# Reading a nanobody's interface with an ArsR family regulator

The starting design is a 119-residue nanobody (VHH), modelled against a bacterial transcriptional regulator of the ArsR family. These structures and outcomes are all predictions, with no experiment behind them.

Target sequence: MPKTKPIDVCQVRCFNTDLVAQVRDALPDDEAFEIAQTLFTALADKSRLKILHALKDAQELCVCDIAAVLGVQISAASHHLRKLRDLKLLKYRNDGKLVYYSLRDEFVSQVLSHVFTKHD

Starting nanobody: QVQLVESGGGLVQAGGSLRLSCAASGSISGVLGMGWYRQAPGKQRELVATISGSGKEKYADSVKGRFTISRDNAKNTVYLQMNSLKPEDTAVYYCRHITLGGRSLVDYWGQGTQVTVSS

Predicted complex (target, then binder):
């Protein structure tokens, strides 16, 4: 006698062809998902999440302050900041010798508010 | 408020060339990717070429080596140089920008430009 079937596997044919077609037709295309993947991959990094959180609520920080917040060399902070800027999550301005970063728009602050909303 | 306008389409003999361009009519920011798509009669729209904000290019296998995508970052303009055109390249070509809007990704599509390749 065969062993018991896994309970997490369908016991019959798994899909309704009409429903599957409807769901597939409603999906965004692969380019939209590739861009979304790139954005979420950039967010899946502790240092970059700390940077984004530090810039919440219209905060603006120079590169050296961000490096100090992270406890890293300025070159490492600059590398993270450039990645986030190239994805249109950050903007920057120069002020003499200093480079200041801020959030470009509300996208990331909205995402962070769902993850880090705490009362205390 | 932002409109994409394609130009450069038309009728051309097989083996010929066309250069498509696509410009935004207003200020557009947060552009993460630009591309060209095409739809022939009775077929689904297909990717032709894309270029990311970092300059990474991607091509459909059917156009590799014949088509070249490029962009002018200052104008947020995307181009498609189409060489060695074949009758099967006949389609309406659509420009696309994918942007990071305030809270979500936002697609912009052009109205399309006809490319017809006669044998």
């Amino acid at each position: 006698m065969p062993k018991t079937k896994p309970i997490d596997v369908c016991q019959v044919r798994c899909f309704n062809t009409d429903l599957v077609a409807q769901v597939r037709d409603a999906l965004p295309d692969d380019e939209a998902f590739e861009i979304a993947q790139t954005l979420f991959t950039a967010l899946a990094d502790k240092s970059r999440l700390k940077i984004l959180h530090a810039l919440k609520d219209a905060q603006e920080l120079c590169v050296c302050d961000i490096a100090a917040v992270l406890g890293v060399q300025i070159s490492a902070a600059s590398h993270h900041l450039r990645k986030l800027r190239d994805l249109k999550l950050l903007k920057y301005r120069n002020d003499g010798k200093l480079v200041y970063y801020s959030l470009r728009d509300e996208f990331v602050s909205q995402v962070l508010s769902h993850v880090f909303t705490k009362h205390d | 408020q932002v409109q994409l306008v394609e130009s450069g389409g038309g009728l051309v003999q097989a083996g010929g060339s066309l250069r498509l361009s696509c410009a935004a009519s207003g200020s557009i920011s947060g552009v993460l990717g630009m591309g060209w798509y095409r739809q022939a009669p009775g077929k689904q729209r297909e990717l032709v070429a894309t270029i990311s904000g970092s300059g990474k290019e991607k091509y459909a296998d059917s156009v590799k080596g014949r088509f070249t995508i490029s962009r002018d970052n200052a104008k947020n303009t995307v181009y498609l140089q189409m060489n060695s055109l074949k009758p099967e390249d006949t389609a309406v070509y659509y420009c696309r920008h994918i942007t990071l809007g305030g809270r979500s990704l936002v697609d912009y599509w052009g109205q399309g430009t006809q490319v017809t390749v006669s044998s």

Numbering runs sequentially along each chain, without an antibody scheme. The nanobody binds through its loops, CDR1, CDR2 and CDR3. Its Leu32, Ile98 and Leu105 gather around a target helix bearing Ile35 and Leu39. Its Leu100 rests against target Lys88 and Phe107, while the Gly102 backbone hydrogen-bonds to target Asp105 and Phe107. Salt bridges link binder Lys58 to target Glu31 and Glu34, Arg96 to target Asp29, and Arg103 to target Glu106.

Each step changes the working design, the best so far, and is compared with it. Residues below are the nanobody's unless marked as the target's.

## Step 1: Gly30 to Ile, Val31 to Pro

This CDR1 pair scores far below the starting design and is dropped. Ile30 packs against target Lys88 and Arg104, which glycine only grazed, while Pro31, like valine, just brushes that lysine. Elsewhere, Leu100 loses its backbone hydrogen bond to target Arg104, and Arg103 its salt bridge. Stiffening CDR1 may disturb the neighboring CDR3.

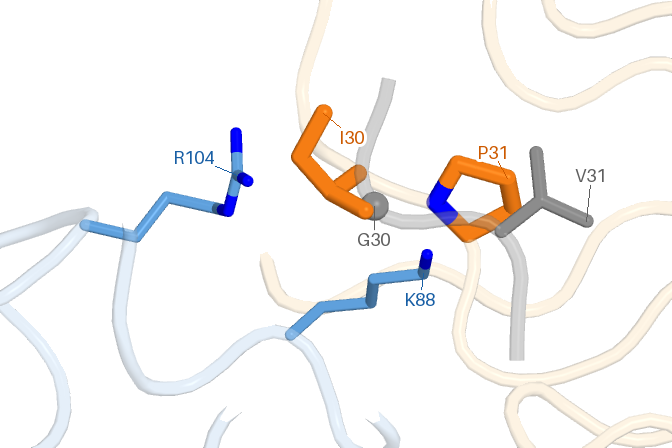
Gly30 to Ile and Val31 to Pro beside target Lys88 and Arg104, with old side chains gray, new ones orange and target residues blue. In every panel, a dashed line is a polar contact in that particular model; the text goes by what most predictions agree on, which may be fewer bonds.

## Step 2: Thr50 to His, Leu100 to Phe, Gly101 to Leu

These CDR2 and CDR3 changes are predicted to weaken binding greatly and are discarded. Thr50 lay against target Glu31, Leu100 against target Lys88 and Phe107, and Gly101 skimmed the target's Arg104 loop. All grow larger, so crowding is plausible, but the variant has no dependable pose to inspect.

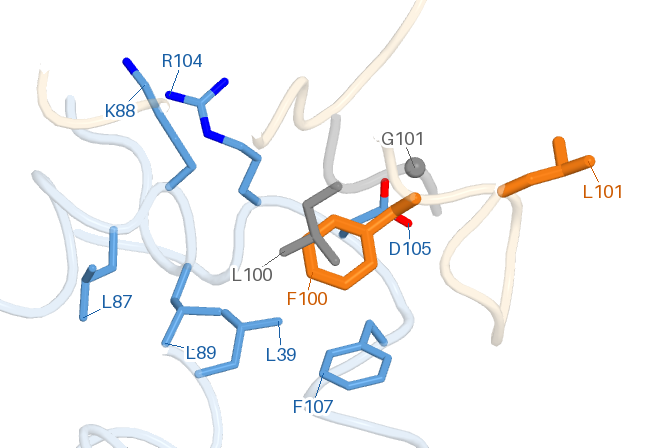
Leu100 to Phe and Gly101 to Leu near target Lys88, Arg104 and Phe107.

## Step 3: Gly33 to Pro, Leu100 to Glu, Gly102 to Arg

The combination is computed to be very unfavorable and is set aside. Its placement is uncertain. Glutamate puts a charge where leucine met target Phe107, while proline near target Ile35 and arginine at the hydrogen-bonding CDR3 position both replace flexible glycines. Any of these could be responsible.

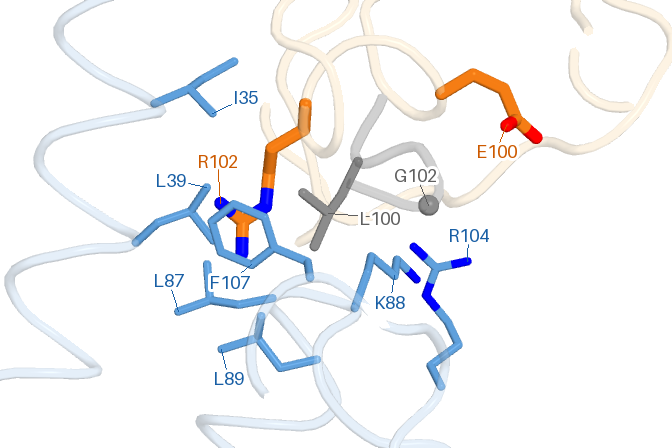
Leu100 to Glu and Gly102 to Arg, overlaid on the earlier pose near target Lys88, Arg104 and Phe107.

## Step 4: Val31 to Tyr, Leu100 to Asp

This variant scores far below the working design, which stands. No reliable pose emerges. Val31 had little contact, so the likelier cost is trading Leu100's hydrophobic packing for a short, charged group that prefers water, though the tyrosine's bulk may contribute.

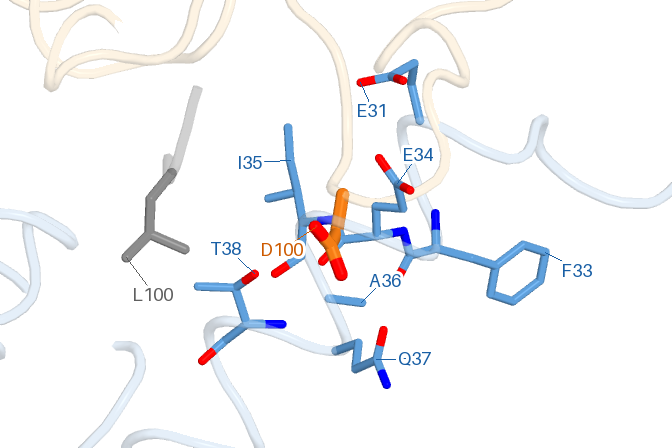
Leu100 to Asp, overlaid on the earlier pose, with target residues Glu31 and Phe33 through Thr38.

## Step 5: Gly33 to Leu, Thr99 to Ile

Predicted binding is essentially unchanged, and the pair is not adopted. In CDR1, Leu33 packs against target Glu31 and Ile35, and framework Tyr37 gains a hydrogen bond to that glutamate. Thr50 loses its contact there, perhaps offsetting the gain. CDR3 position 99 makes no lasting contact with either side chain.

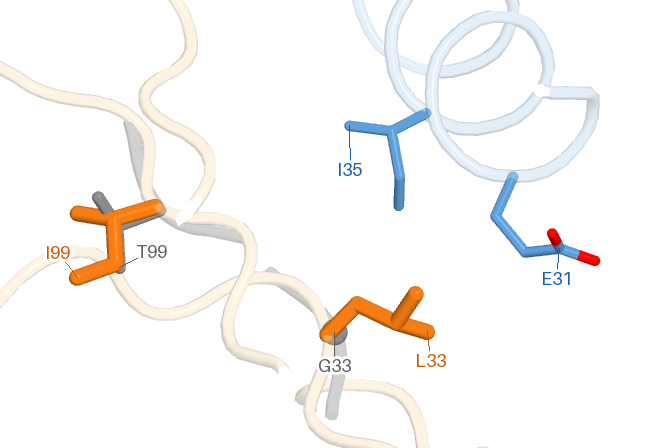
Gly33 to Leu and Thr99 to Ile, with target Glu31 and Ile35.

## Step 6: Gly53 to Asn, Gly102 to Ser

Together these are predicted to strengthen binding, and both enter the working design. In CDR2, Asn53 hydrogen-bonds to the backbone of target Asp86, which glycine did not reach. Ser102 keeps the backbone bond to target Phe107 but loses the one to target Asp105, and Arg103's salt bridge goes too. The new CDR2 anchor may outweigh those losses.

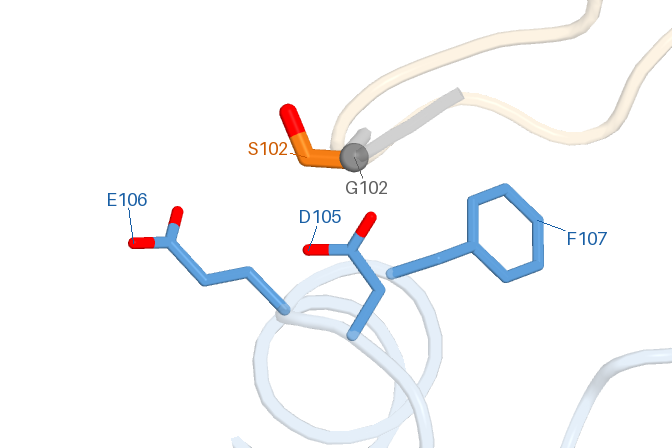
Gly102 to Ser beside target Asp105, Glu106 and Phe107.

## Step 7: Ser29 to Pro, Asn53 to Ala, Leu100 to Val

The result scores below the working design and is dropped. Alanine cannot make asparagine's bond to target Asp86. The shorter Val100 touches target Leu39 and Phe107 but gives up packing on target Lys88 and the backbone bond to target Arg104. Either loss could matter; CDR1 position 29 remains peripheral.

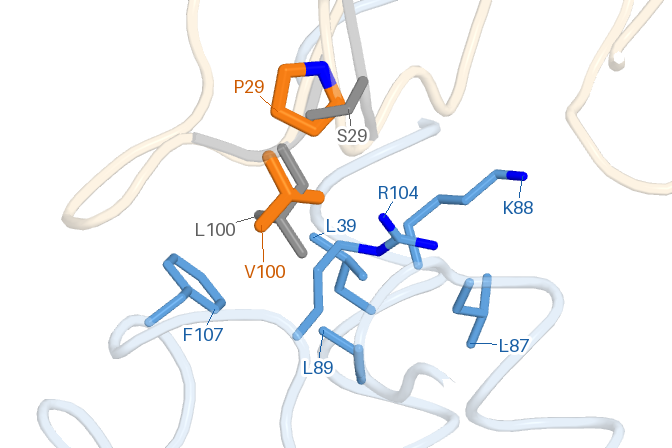
Leu100 to Val and Ser29 to Pro, with target Leu39, Lys88, Arg104 and Phe107.

## Step 8: Gly101 to Lys, Ser102 to Arg, Arg103 to Ser

This CDR3 rewrite is computed to be strongly unfavorable and is not kept. Of the old residues, only Ser102 had a firm contact, its backbone bond to target Phe107. Positive charges might seem suited to the target's nearby Asp105 and Glu106, yet no trustworthy pose results. The long side chains may disrupt the turn.

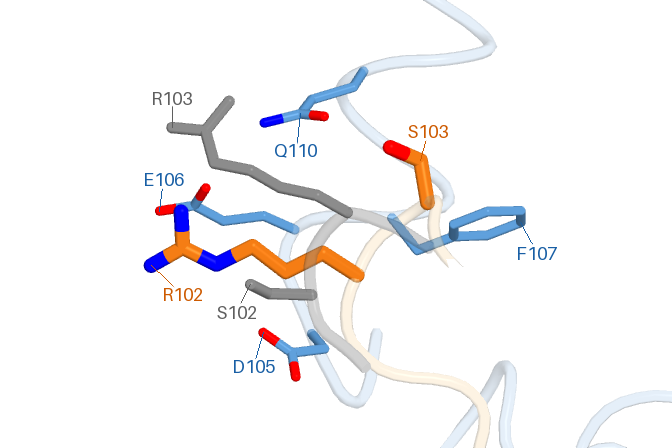
Ser102 to Arg and Arg103 to Ser, overlaid on the earlier pose near target Asp105, Glu106, Phe107 and Gln110.

## Step 9: Gly33 to Leu, Ser52 to Thr, Asn53 to Ser

This set scores above the working design and replaces it. Leu33 again packs against target Glu31 and Ile35, with Tyr37 bonding to the glutamate and Thr50 withdrawing. This time Arg96 also forms a salt bridge to target Glu31. Ser53 preserves the bond to the target Asp86 backbone, and position 52 stays out of contact. Because Leu33 brought no net gain alongside Ile99 in step 5, its value may depend on context.

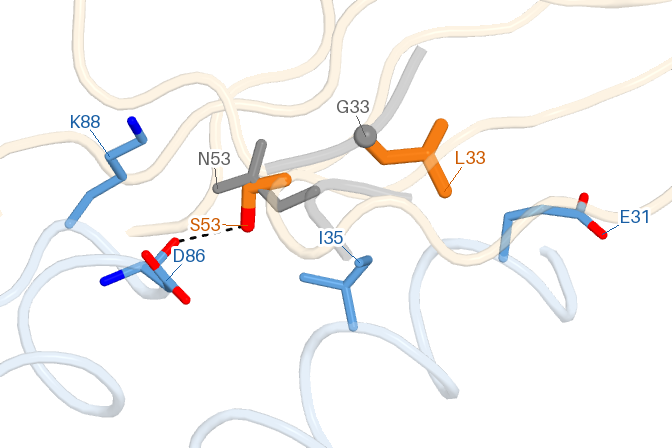
Asn53 to Ser and Gly33 to Leu, with target Glu31, Ile35, Asp86 and Lys88.

## Step 10: Lys58 to Glu, Arg96 to Phe, Ser102 to Ile

Binding is predicted to weaken sharply, so these changes are discarded. Lys58 paired with target Glu31 and Glu34, and Arg96 with target Asp29 and Glu31. Reversing one charge and removing the other probably spoils the match to this acidic patch. Branched Ile102 might also strain the turn at target Phe107, but no pose is reliable enough to tell.

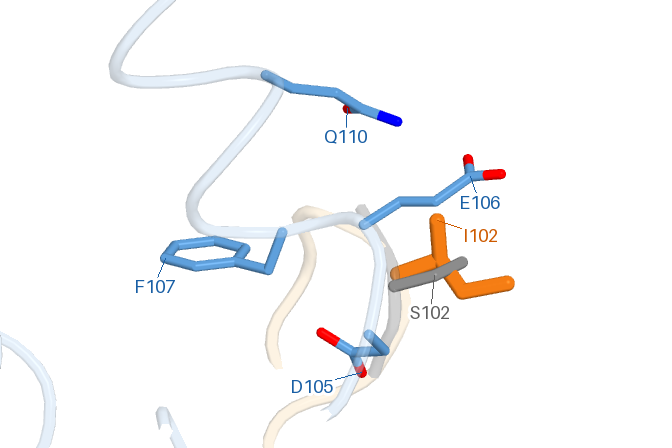
Ser102 to Ile, overlaid on the earlier pose near target Asp105, Glu106, Phe107 and Gln110.

## Step 11: Val31 to Ala, Thr99 to Pro, Ser102 to Gly

These changes score far below the working design and are left behind. The complex has no convincing arrangement. Val31 only grazed target Lys88, and glycine at 102 bonded to target Phe107 in the starting design. Suspicion therefore falls on proline: position 99 makes no steady contact, but restricting its backbone could misplace Ile98 and Leu100.

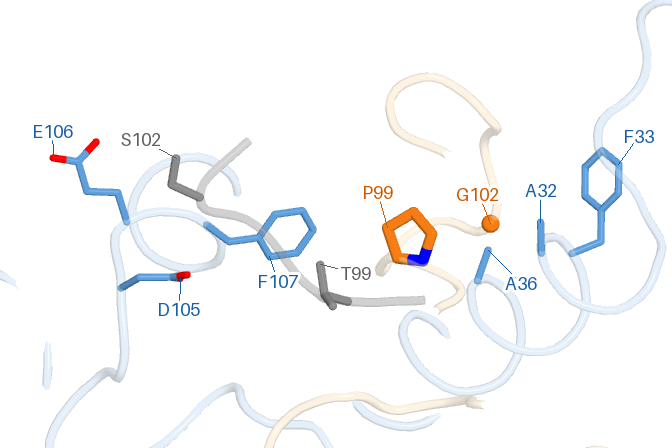
Ser102 to Gly and Thr99 to Pro, overlaid on the earlier pose near target Ala32, Ala36, Asp105 and Phe107.

## Step 12: Met34 to Ser, Ser53 to Tyr, Glu57 to Ile

The trio is computed to be favorable and becomes the working design. Tyr53 exchanges serine's hydrogen bond for packing against target Thr38, Asp86 and Leu87. Ile98 also reaches target Ala32, and Ser102 adds a backbone bond to target Glu106. The broad aromatic ring is a plausible source of the gain, although positions 34 and 57, neither in steady contact, could act indirectly.

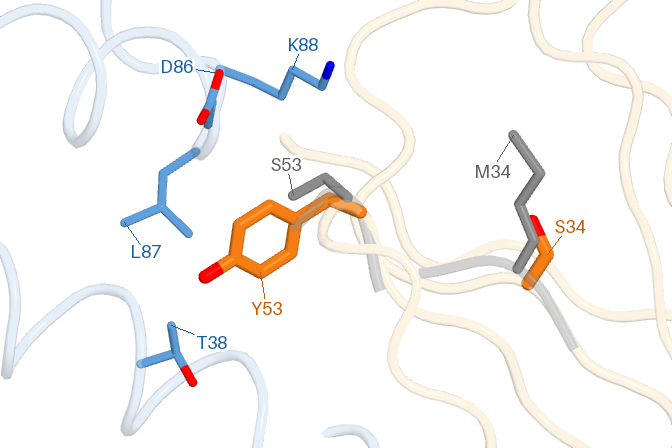
Ser53 to Tyr and Met34 to Ser, with target Thr38, Asp86, Leu87 and Lys88.

## Step 13: Ile98 to Gln, Leu100 to Phe, Arg103 to Asn

These CDR3 changes are predicted to weaken binding severely and are rejected. Ile98 covered target Glu31, Ala32 and Ile35, Leu100 fitted among target Lys88, Leu89 and Phe107, and Arg103 leaned on target Gln110. With the new pose unresolved, polar glutamine on a hydrophobic surface and an oversized phenylalanine are both candidate explanations.

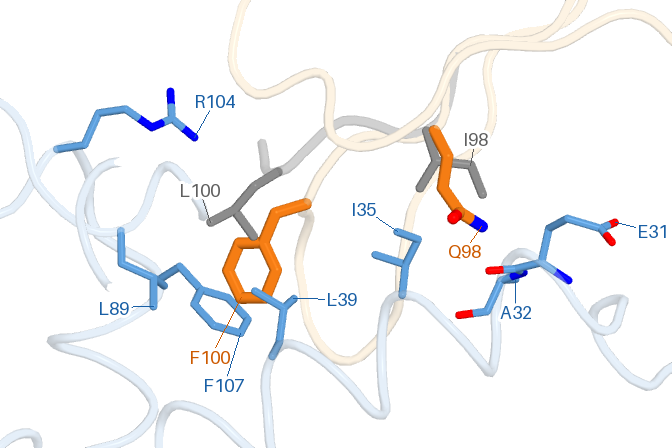
Leu100 to Phe and Ile98 to Gln, overlaid on the earlier pose near target Ile35, Leu39, Leu89 and Phe107.

## Step 14: Val31 to Ala, Tyr53 to Gly, Ser104 to Gly

Trimming these side chains scores below the working design, which is retained. Positions 31 and 104 remain marginal, but Gly53 loses the ring's packing. Ser54 picks up target Asp86, while Ile98 loses target Glu31 and Leu100 loses target Lys88 and Leu89. This suggests Tyr53 helps seat the wider interface.

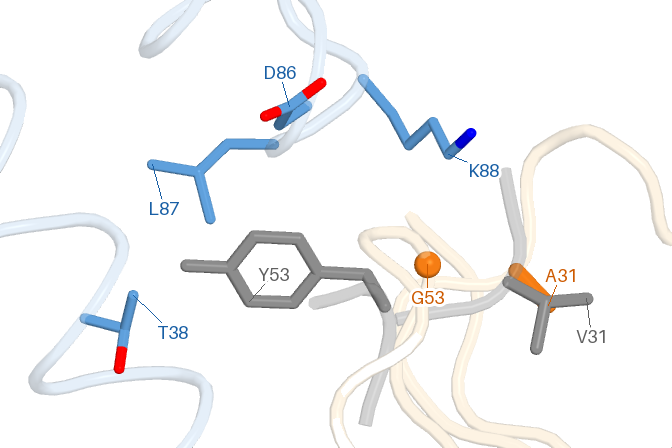
Tyr53 to Gly and Val31 to Ala, with target Thr38, Asp86, Leu87 and Lys88.

## Step 15: Leu33 to Asn, Leu100 to Arg, Ser104 to Thr

This variant is computed to be highly unfavorable and is dropped. Arg100 forms a salt bridge with target Asp105 and bonds to the target Lys88 backbone, but brings its charge close to target Arg104. Asn33 hydrogen-bonds to target Glu31, while Tyr37 and Arg96 lose their bonds there, and Thr104 drifts out of contact. The new polar contacts apparently cannot repay the repulsion and the displaced bonds.

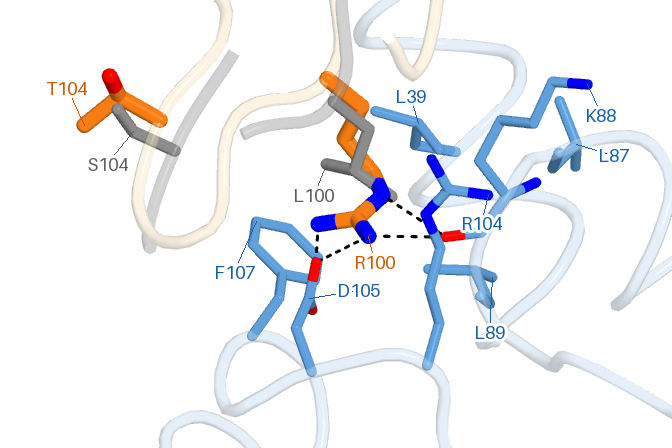
Leu100 to Arg and Ser104 to Thr, with target Lys88, Arg104, Asp105 and Phe107.

## Step 16: Ser102 to His, Ser104 to Tyr, Leu105 to Met

These CDR3 changes score level with the working design and are not carried forward. His102 keeps the backbone bonds and adds hydrogen bonds and packing with target Asp105 and Glu106. Met105 retains leucine's contacts with target Ile35, Ala36 and Leu39 and reaches target Ala32; Tyr104 remains marginal. The contacts do not explain the absence of a gain, but position 102 evidently can accept a larger residue.

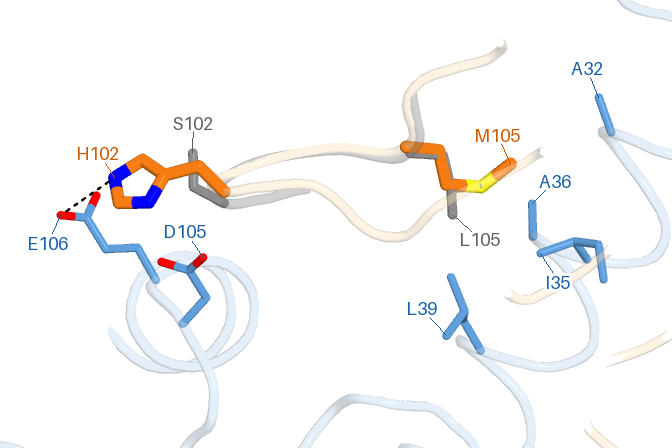
Leu105 to Met and Ser102 to His, with target Ala32, Ile35, Ala36, Leu39, Asp105 and Glu106.

## Step 17: Leu32 to Glu, Ile98 to Gln, Arg103 to Phe

Predicted binding weakens drastically, and the working design stays. Leu32 nestled among target Ile35, Leu39, Leu87 and Lys88, with Ile98 also covering target Ile35. Making both polar probably undermines the hydrophobic center. With no credible pose, the effect of phenylalanine near target Gln110 cannot be read.

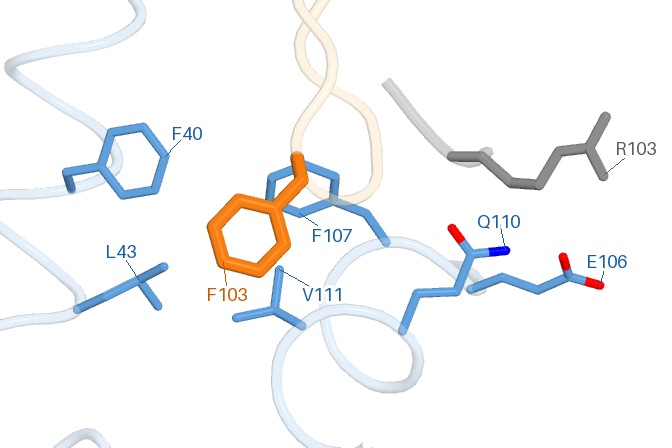
Arg103 to Phe, overlaid on the earlier pose near target Glu106, Phe107, Gln110 and Val111.

## Step 18: Leu32 to Met, Thr50 to Lys, Arg103 to Gln

The changes are computed to be unfavorable and are not kept. Met32 keeps leucine's partners, while Gln103 loosens the contact with target Gln110. Lys50 forms salt bridges with target Glu31 and Glu34, but Lys58 loses its bridge to the latter and framework Leu47 its packing on the former. The added lysine may simply compete for partners already engaged.

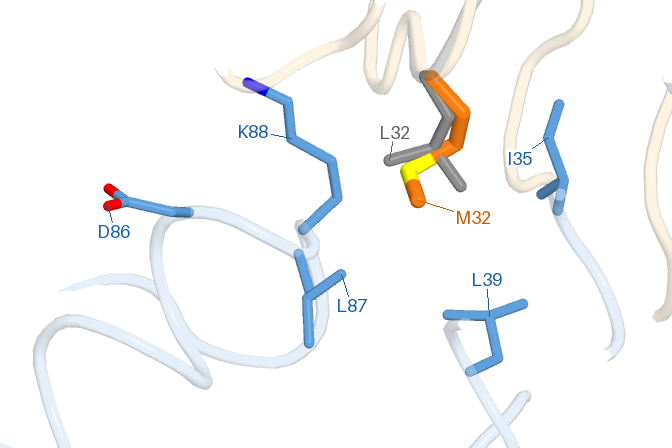
Leu32 to Met among target Ile35, Leu39, Asp86, Leu87 and Lys88.

## The final design

The best design comes from step 12. It scores far above the start and has a confidently predicted interface. It carries Gly33 to Leu, Met34 to Ser, Ser52 to Thr, Gly53 to Tyr, Glu57 to Ile and Gly102 to Ser.

Final nanobody: QVQLVESGGGLVQAGGSLRLSCAASGSISGVLLSGWYRQAPGKQRELVATITYSGKIKYADSVKGRFTISRDNAKNTVYLQMNSLKPEDTAVYYCRHITLGSRSLVDYWGQGTQVTVSS

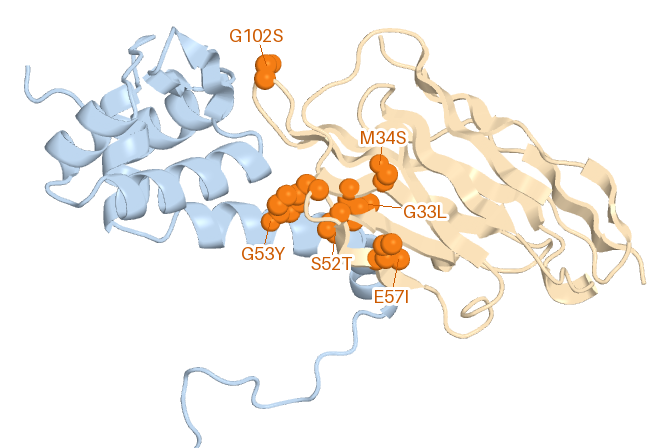
The final complex, with the target pale blue, the nanobody pale orange and side chains that differ from the start as orange spheres.

## What this target wants from a binder

The predictions favor medium-sized aliphatic side chains around target Ile35 and Leu39: Leu32, Leu33, Ile98 and Leu105, with methionine apparently tolerated at 105. They favor leucine at 100, against target Lys88, Leu89 and Phe107. Every variant replacing it scores lower, though always with other changes present.

Around that center, they favor Tyr53 against target Thr38, Asp86 and Leu87, and positive Lys58 and Arg96 facing the target's acidic Asp29, Glu31 and Glu34, supported by framework Tyr37 and Leu47. Position 102 should preserve backbone bonding to target Phe107, as glycine, serine and histidine can.

The patterns to avoid are charged or polar residues in the hydrophobic center, arginine at 102, prolines in CDR1 or CDR3, and losing or crowding the positive charges at the acidic patch. Added contacts appear to help only when the existing interface can accommodate them.